User: The target is a bacterial Spx/MgsR family RNA polymerase-binding regulatory protein.

Target sequence: MALTVYGIPTCGTCKKACQWLDSHGIAYSFVNTKLNPPNRETIADWVNTLGAKPMRNTSGQSYRALGDEKKTWTDDQWIDAFAADAMLLKRPLWVKDSQAVLVGFRASDDELKVALG

Starting nanobody, numbered sequentially along the chain: QVQLVETGGGLVQTGGSLRLSCKASGRTFSIHYIGWFRQAPGKERDFVAKINLKSGSTTYADSVKGRFTISRDNASNMVYLLMNNLKPEDTAVYYCAADLAIYEGSTRAEEYFYWGQGTQVTVSS

Computed backbone of the complex, before any changes:
């Protein structure tokens, strides 16, 4: 069983997620997506599993800079956008056994425990 | 819980040497890099050196290349910074810090997840 957390170290939610995992003795790998952006093939697999909508970081300046044409983008166009700018990805993104299972983090969230379970 | 504790700071004359130690304790399996940073009064934390705990690969700031050596002892969860030919501009509080990234580790302080309390190094003229 392999758990990978994709995120950005300066993101408070990502720090809390890793600290939560450490405190519970859960093994994982952390990938800094700013330094090591996922390639297009990896992002496509995630979008095919989760859908593009839950993966969008809609609160950041990268998203606001995209203009109105993003409202008509296909999944392929979103995959291209995510590959071009990892700041558009909502984080943390959780991958269990090479399959994306969840985006975001709330320590009391039963969804997280089930997804990791 | 991860804790990092630095030891080995002190007062030394120009040209002298010190060895700093960083002890990692707690649930440390998530740590892939240990980095040393330093902070002079009124300045930001500057990168000094980092080591990949698995491979042993090292990276140094240009200002310390050839003078400082970072090394590890995984059996004791220790990382060392050997500082030779010290200069007054090396005077700072030295921090060890942990980076959790599995690929290329960071040289930016804000990307480190856990920090020690720091140890003072003072290099007199």
């Amino acid at each position: 069983m392999a758990l990978t957390v994709y995120g950005i170290p300066t993101c408070g939610t990502c720090k809390k997620a890793c600290q939560w995992l450490d405190s519970h003795g859960i093994a994982y790998s952390f990938v800094n997506t700013k330094l090591n952006p996922p390639n297009r093939e990896t992002i496509a697999d995630w979008v095919n599993t989760l859908g593009a909508k839950p993966m969008r970081n809609t609160s950041g300046q990268s998203y606001r800079a995209l203009g109105d044409e993003k409202k008509t983008w296909t999944d392929d166009q979103w995959i291209d956008a995510f590959a071009a700018d990892a700041m558009l990805l909502k984080r943390p993104l959780w991958v269990k056994d090479s399959q994306a299972v969840l985006v975001g983090f709330r320590a009391s969230d039963d969804e997280l425990k089930v997804a990791l379970g | 819980q991860v804790q990092l504790v630095e030891t080995g700071g002190g007062l030394v004359q120009t040209g002298g040497s010190l060895r700093l130690s960083c002890k990692a304790s707690g649930r440390t399996f998530s740590i892939h890099y240990i980095g040393w940073f330093r902070q002079a009064p009124g300045k930001e934390r500057d990168f000094v050196a980092k080591i990949n705990l698995k491979s042993g690969s090292t990276t140094y700031a240009d200002s310390v290349k050839g003078r400082f050596t970072i090394s590890r002892d995984n059996a004791s969860n220790m990382v060392y910074l050997l500082m030779n030919n010290l200069k007054p501009e090396d005077t700072a509080v030295y921090y060890c810090a942990a980076d959790l990234a599995i690929y290329e580790g960071s040289t930016r302080a804000e990307e480190y997840f856990y920090w020690g309390q720091g140890t003072q190094v003072t290099v007199s003229s």

All structures and changes in binding here are computed predictions, unconfirmed by measurement.

What does Ile102→Gly + Tyr103→Asp + Glu111→Asp do to the nanobody?

Advisor: Predicted binding is weaker, so the starting design remains the running best. In the binder's CDR3 loop, Ile102 lies against target Ser29 and Val31 and pairs its backbone with target Phe30. Tyr103 rests on target Val31 and Asn36, while Glu111 touches target Pro9 and hydrogen-bonds to target Asn32. The variant cannot be placed reliably. Shortening all three side chains probably sacrifices packing, though their effects cannot be separated.

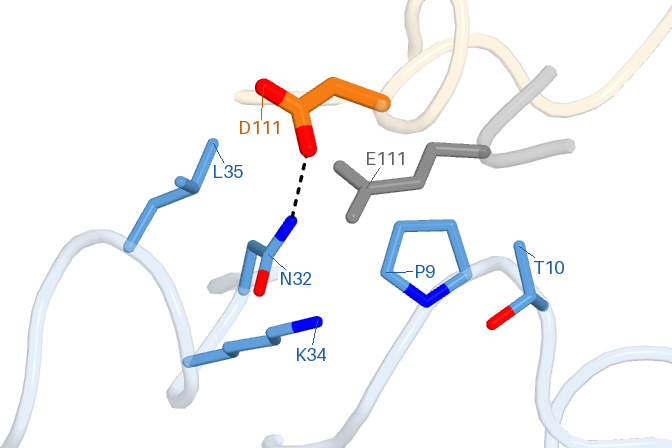
Glu111→Asp is shown near target Pro9 and Asn32, with the old side chain gray, the new one orange and target residues blue. Throughout, dashed lines are the polar contacts of just the one model drawn; the text goes by what most predictions agree on, which may be fewer bonds.

User: What about Glu111→Tyr alone?

Advisor: The modelled interface improves, making this the running best. Tyrosine gives up the hydrogen bond to target Asn32 but packs against target Thr10 and Leu35 as well as Pro9. Its broad ring plausibly covers enough surface to repay the lost bond.

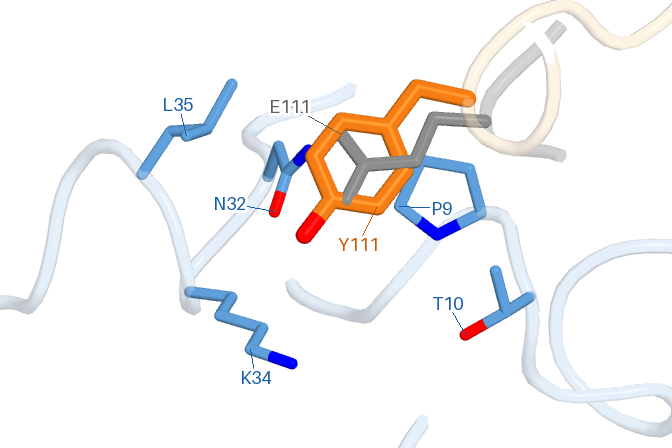
Glu111→Tyr is shown beside target Pro9, Thr10, Asn32 and Leu35.

User: How does Ala101→Ser + Glu104→Lys fare?

Advisor: The pair is predicted to be helpful and is carried forward. Both original CDR3 residues only graze the target. Ser101 now sits against target Asn32 and hydrogen-bonds to its backbone, while Lys104 lies along target Asn36 and bonds to it through its own backbone. Binder Leu100 also gains contact with target Phe30, and binder Arg108 is no longer close to the similarly charged target Lys34. Either mutation could account for the gain.

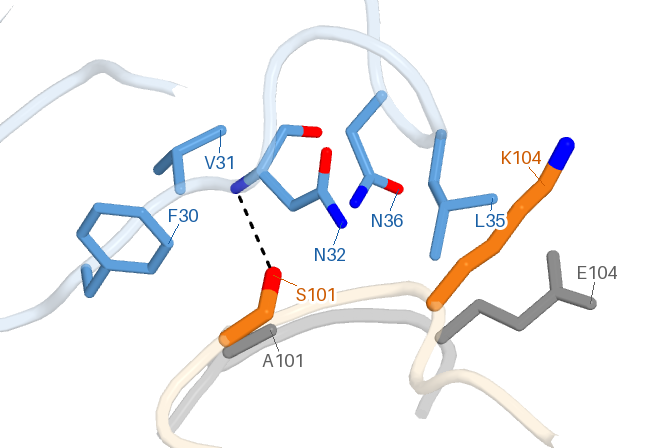
Ala101→Ser + Glu104→Lys is shown with target Phe30, Asn32, Leu35 and Asn36.

User: And Arg27→Ser + Ser30→Gly + Tyr114→Phe?

Advisor: This is predicted to impair binding severely, and the running best stands. In CDR1, Arg27 touches target Gly25, and Ser30 touches target Tyr28. Both Ser30 and CDR3's Tyr114 hydrogen-bond to target Asp22. No dependable arrangement emerges for the variant, perhaps because that carboxylate loses both hydroxyl partners together.

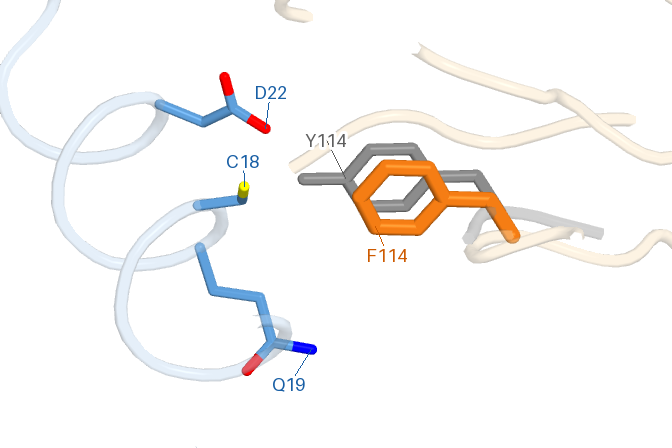
Tyr114→Phe is shown near target Cys18, Gln19 and Asp22.

User: What happens with Leu100→Val + Ile102→His + Gly105→Leu?

Advisor: Predicted binding is much weaker, so these are dropped. Leu100 contacts target Cys18 and Phe30, Ile102 lies along the target strand at Ser29 to Val31, and Gly105 brushes target Leu35. The variant's placement is uncertain. Polar histidine may suit that strand poorly, or replacing glycine may strain CDR3.

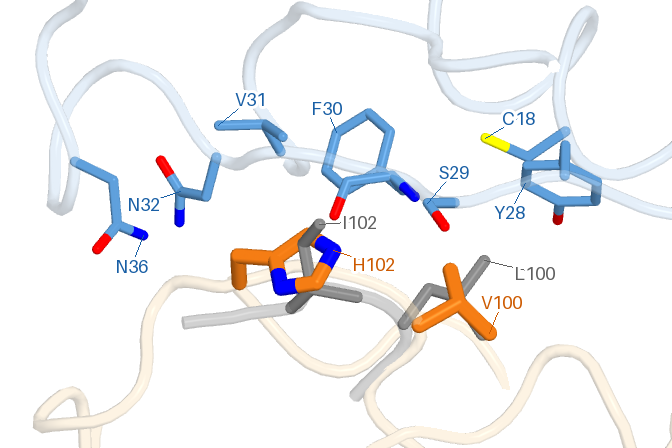
Leu100→Val + Ile102→His is overlaid on the earlier pose near target Cys18, Phe30 and Val31.

User: How about Ile102→Val + Phe113→Trp?

Advisor: Predicted binding is about the same, and the running best is unchanged. Val102 keeps the backbone pairing with target Phe30, loses target Ser29 and gains a backbone bond to target Asn36. Trp113 retains phenylalanine's contacts with target Pro9, Lys15, Cys18 and Phe30, adding target Cys14 and a hydrogen bond to the Pro9 backbone. However, binder Ser30 loses target Asp22 and Tyr28, and binder Leu100 loses target Cys18, which may cancel the gains.

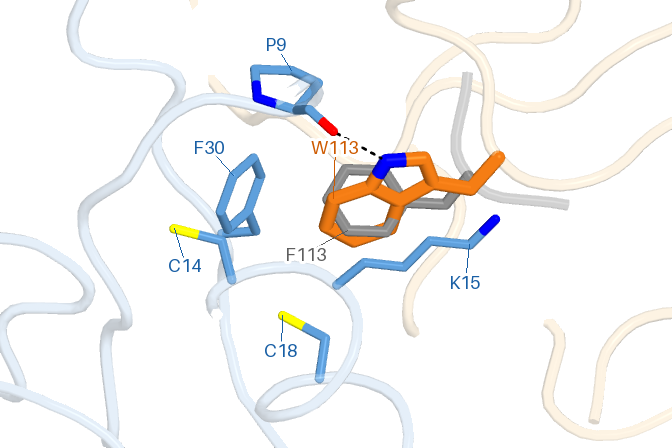
Phe113→Trp is shown among target Pro9, Cys14, Lys15, Cys18 and Phe30.

User: What does the round with Leu100→Arg + Tyr111→Glu + Phe113→Trp give?

Advisor: It is computed to be favorable and becomes the running best. Arg100 exchanges leucine's nonpolar contacts for a salt bridge with target Asp22, plus packing and a hydrogen bond with target Tyr28. The restored Glu111 regains target Asn32 but gives up target Thr10 and Leu35, and Trp113 here contacts only target Cys18 and Phe30. Binder Arg27 and Ser30 lose their contacts. The new polar interactions may outweigh those losses, although no mutation is isolated.

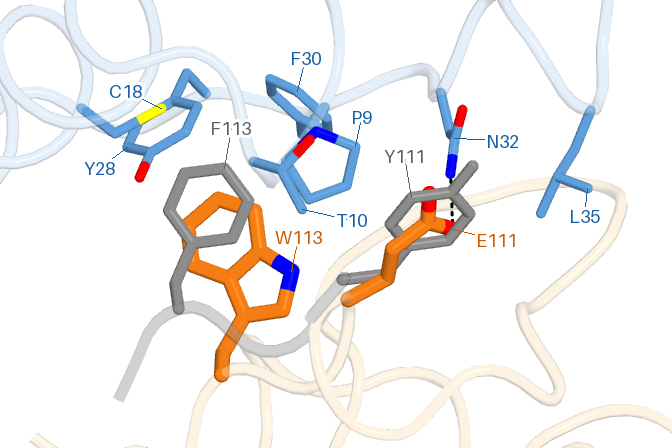
Phe113→Trp + Tyr111→Glu is shown with target Pro9, Cys18, Phe30 and Asn32.

User: And Ser101→Asp + Ile102→Ala + Glu111→Met?

Advisor: The set is predicted to be very harmful and is discarded. At this stage Ser101 only skims target Pro9, Phe30 and Asn32, Ile102 covers the target strand, and Glu111 bonds to target Asn32. The variant has no trustworthy docking. Plausibly, aspartate brings charge into a tight space, alanine covers too little, and methionine cannot replace glutamate's hydrogen bond.

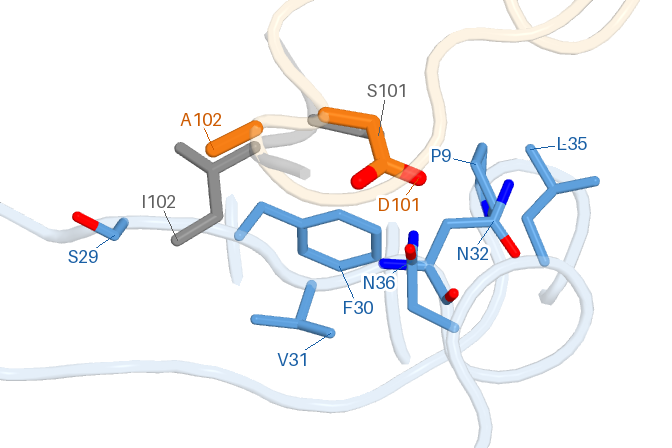
Ile102→Ala + Ser101→Asp is overlaid on the earlier pose near target Phe30, Val31 and Asn32.

User: What does Lys104→Gly do by itself?

Advisor: The modelled interface deteriorates sharply, so lysine stays. It lies against target Leu35 and Asn36, with a backbone hydrogen bond to the latter, whereas the glycine variant finds no convincing position. Glycine could still make a backbone bond, so lost side-chain packing or a floppier loop is the likelier cause.

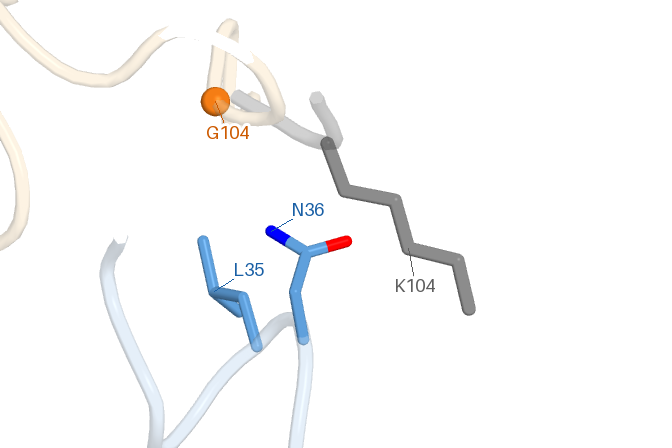
Lys104→Gly is shown beside target Leu35 and Asn36.

User: How does Phe29→Glu + Ser55→Asp + Ile102→Val compare?

Advisor: Predicted binding is stronger, and all three join the running best. Binder positions 29 in CDR1 and 55 in CDR2 have no consistent target contact before or after this round. Val102 preserves the backbone pairing with target Phe30 and packing on target Val31, but loses target Ser29. These contacts do not explain the gain.

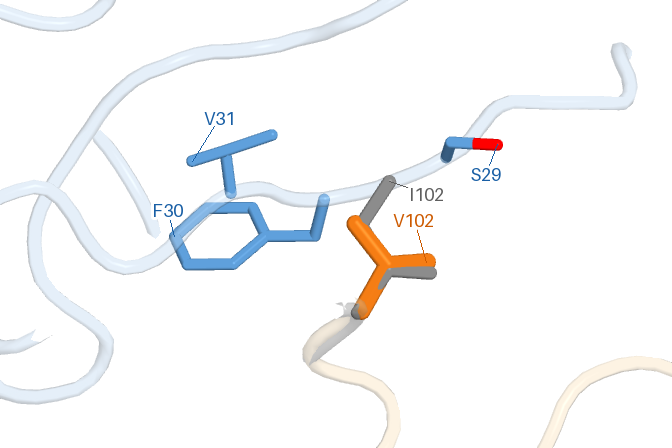
Ile102→Val is shown against target Ser29, Phe30 and Val31.

User: What about Tyr33→Trp + Lys54→Arg + Arg100→Tyr?

Advisor: This is predicted to improve binding and is carried forward. Binder positions 33 and 54 remain without steady target contacts. Tyr100 loses arginine's salt bridge and hydrogen bond, only brushing target Asp22, Tyr28 and Phe30. Meanwhile, binder Arg27 bonds to the backbone of target Asp22, and binder Ser30 regains its bond to that residue and its packing on target Tyr28. The benefit may therefore be indirect, through renewed CDR1 contact.

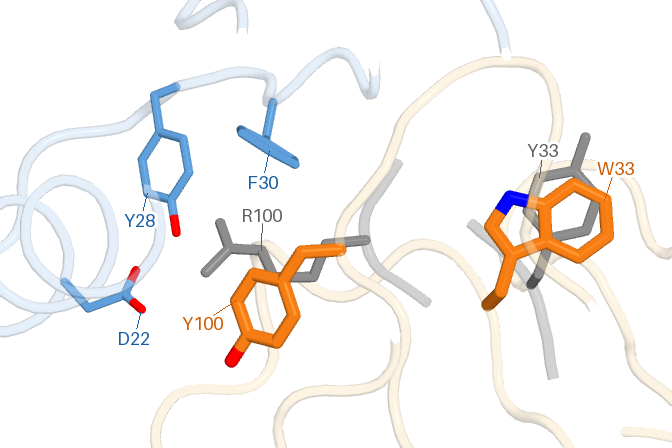
Arg100→Tyr + Tyr33→Trp is shown with target Asp22, Tyr28 and Phe30.

User: And Tyr100→Leu + Ser101→Gly?

Advisor: The pair is computed to be strongly unfavorable and is not kept. Leu100, like tyrosine, makes only glancing contact, while Gly101 loses serine's packing and hydrogen bond at target Asn32. Elsewhere, binder Ser30 and Val102 lose their bonds to target Asp22 and Asn36, respectively. Since earlier designs accommodate leucine, glycine is the more likely culprit, but it is not tested alone.

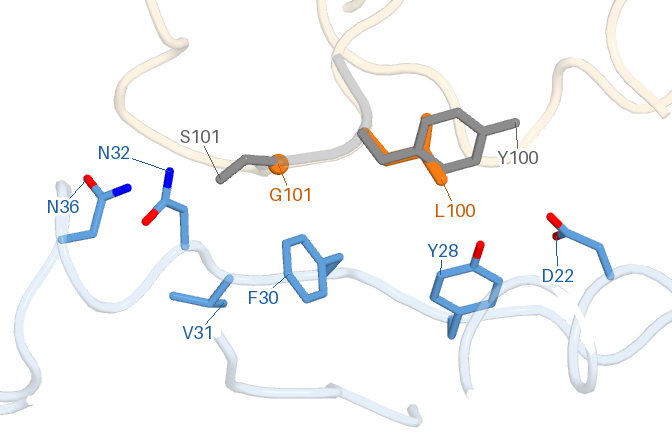
Ser101→Gly + Tyr100→Leu is shown near target Tyr28, Phe30 and Asn32.

User: What comes of Ser30→Asp + Ser106→Thr + Glu110→Lys?

Advisor: Predicted binding is far weaker, leaving the running best in place. Ser30 bonds to target Asp22, Ser106 grazes target Leu35, and Glu110 rests on target Thr10. The new contacts cannot be established, but Asp30 could repel target Asp22, and Lys110 reverses a charge at the interface.

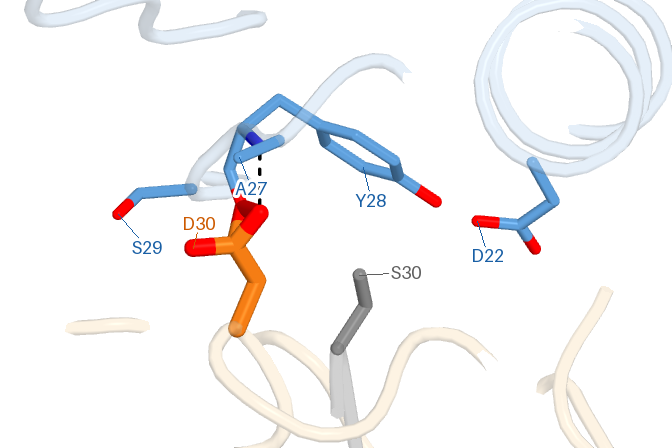
Ser30→Asp is shown beside target Asp22 and Tyr28.

User: How does Tyr103→Trp do alone?

Advisor: It is predicted to impair binding greatly, so tyrosine is retained. Either ring lies against target Val31 and Asn36, but with tryptophan, binder Ser30 loses its bond to target Asp22 and binder Trp113 loses target Cys14. The larger ring may shift the nanobody enough to loosen distant contacts.

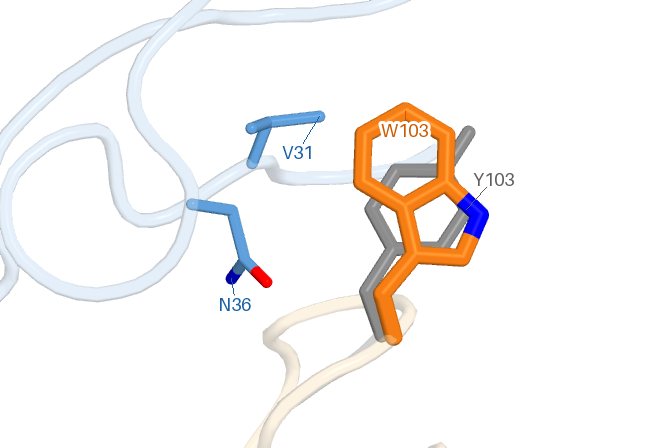
Tyr103→Trp is shown against target Val31 and Asn36.

User: What about Arg27→Asp + Tyr100→Met + Trp113→Ile?

Advisor: The modelled interface deteriorates badly, and none is adopted. In the running best, Trp113 nestles among target Pro9, Cys14, Lys15, Cys18 and Phe30 and bonds to the Pro9 backbone. Arg27 bonds to target Asp22, which Tyr100 lightly touches. The variant's binding mode is unresolved. Isoleucine probably underfills the tryptophan site, and Asp27 may repel target Asp22.

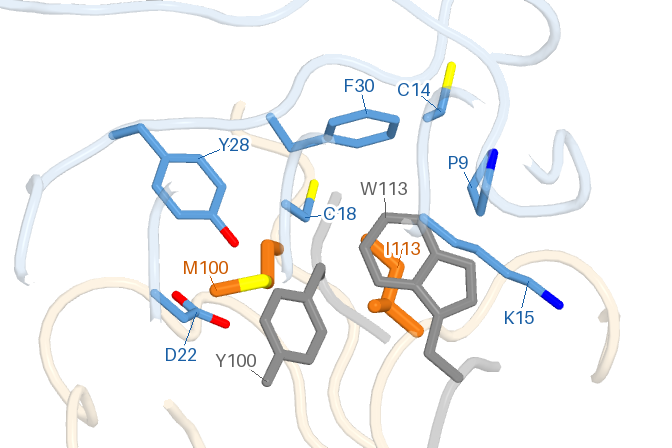
Trp113→Ile + Tyr100→Met is shown with target Pro9, Cys18, Asp22 and Phe30.

User: And Tyr100→Met + Glu111→Thr + Trp113→Asp?

Advisor: These are computed to be highly unfavorable, so the running best holds. No reliable complex emerges. Tyr100 has little contact to lose, but threonine may not reach target Asn32 as Glu111 does, and aspartate would put a small charged group on the largely nonpolar patch that Trp113 covers.

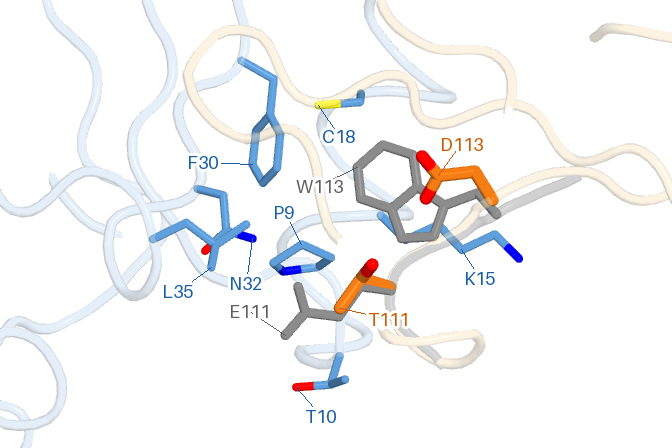
Trp113→Asp + Glu111→Thr is overlaid on the earlier pose near target Pro9, Cys18, Phe30 and Asn32.

User: What does Gly105→Leu + Tyr114→Thr do?

Advisor: It is predicted to be very harmful and is set aside. Gly105 only brushes target Leu35, and Tyr114 now only skims target Gln19, yet the variant cannot be positioned with any certainty. Such light contacts do not explain the loss, though either residue might support the shape of CDR3.

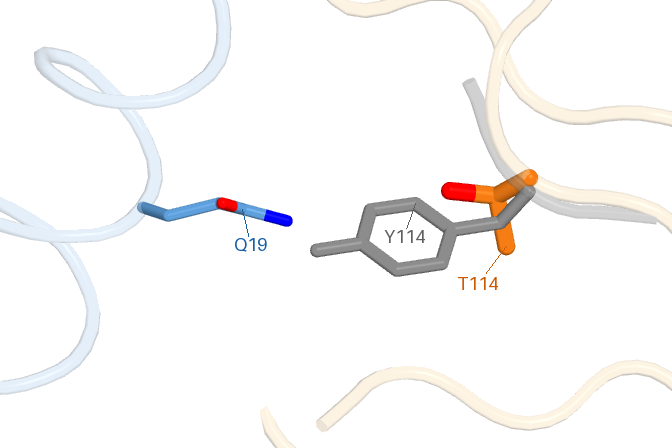
Tyr114→Thr is overlaid on the earlier pose beside target Gln19.

User: Which design is best overall?

Advisor: It is the one from the Tyr33→Trp + Lys54→Arg + Arg100→Tyr round, with far stronger predicted binding than the start. It also carries Glu29, Asp55, Ser101, Val102, Lys104 and Trp113.

Final sequence: QVQLVETGGGLVQTGGSLRLSCKASGRTESIHWIGWFRQAPGKERDFVAKINLRDGSTTYADSVKGRFTISRDNASNMVYLLMNNLKPEDTAVYYCAADYSVYKGSTRAEEYWYWGQGTQVTVSS

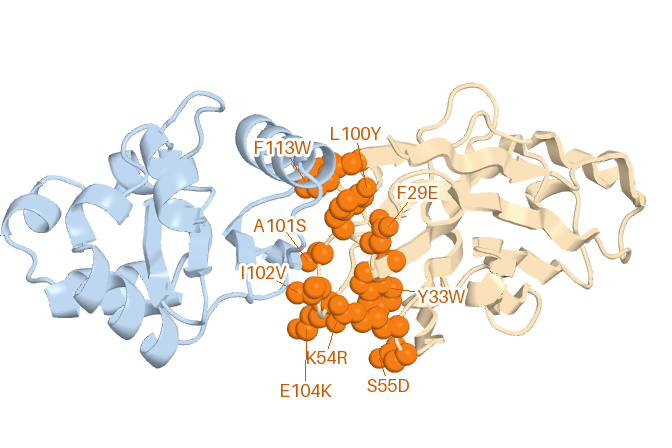
The final complex shows the target in pale blue, the binder in pale orange and side chains that differ from the start as orange spheres.

User: What does this target want from a binder?

Advisor: The predictions favor a CDR3 that pairs its backbone with the target strand at Phe30. On the binder, that goes with a small hydrogen-bonding serine at 101, valine or isoleucine at 102, tyrosine at 103 and a long side chain such as lysine at 104. Position 113 suits phenylalanine or tryptophan against target Cys18 and Phe30, while 111 accepts either hydrogen-bonding glutamate or surface-covering tyrosine. Target Asp22 favors hydrogen-bond donors or positive charge, supplied by binder Arg27 and Ser30, or alternatively Arg100.

The clearest mutations to avoid are Lys104→Gly and Tyr103→Trp, each predicted to be very harmful alone. With less certainty, because they occur only in combinations, the predictions also disfavor acidic residues at binder positions 27 and 30, glycine or aspartate at 101, tiny or polar residues at 102, leucine at 105, nonaromatic residues at 113 and replacing Tyr114.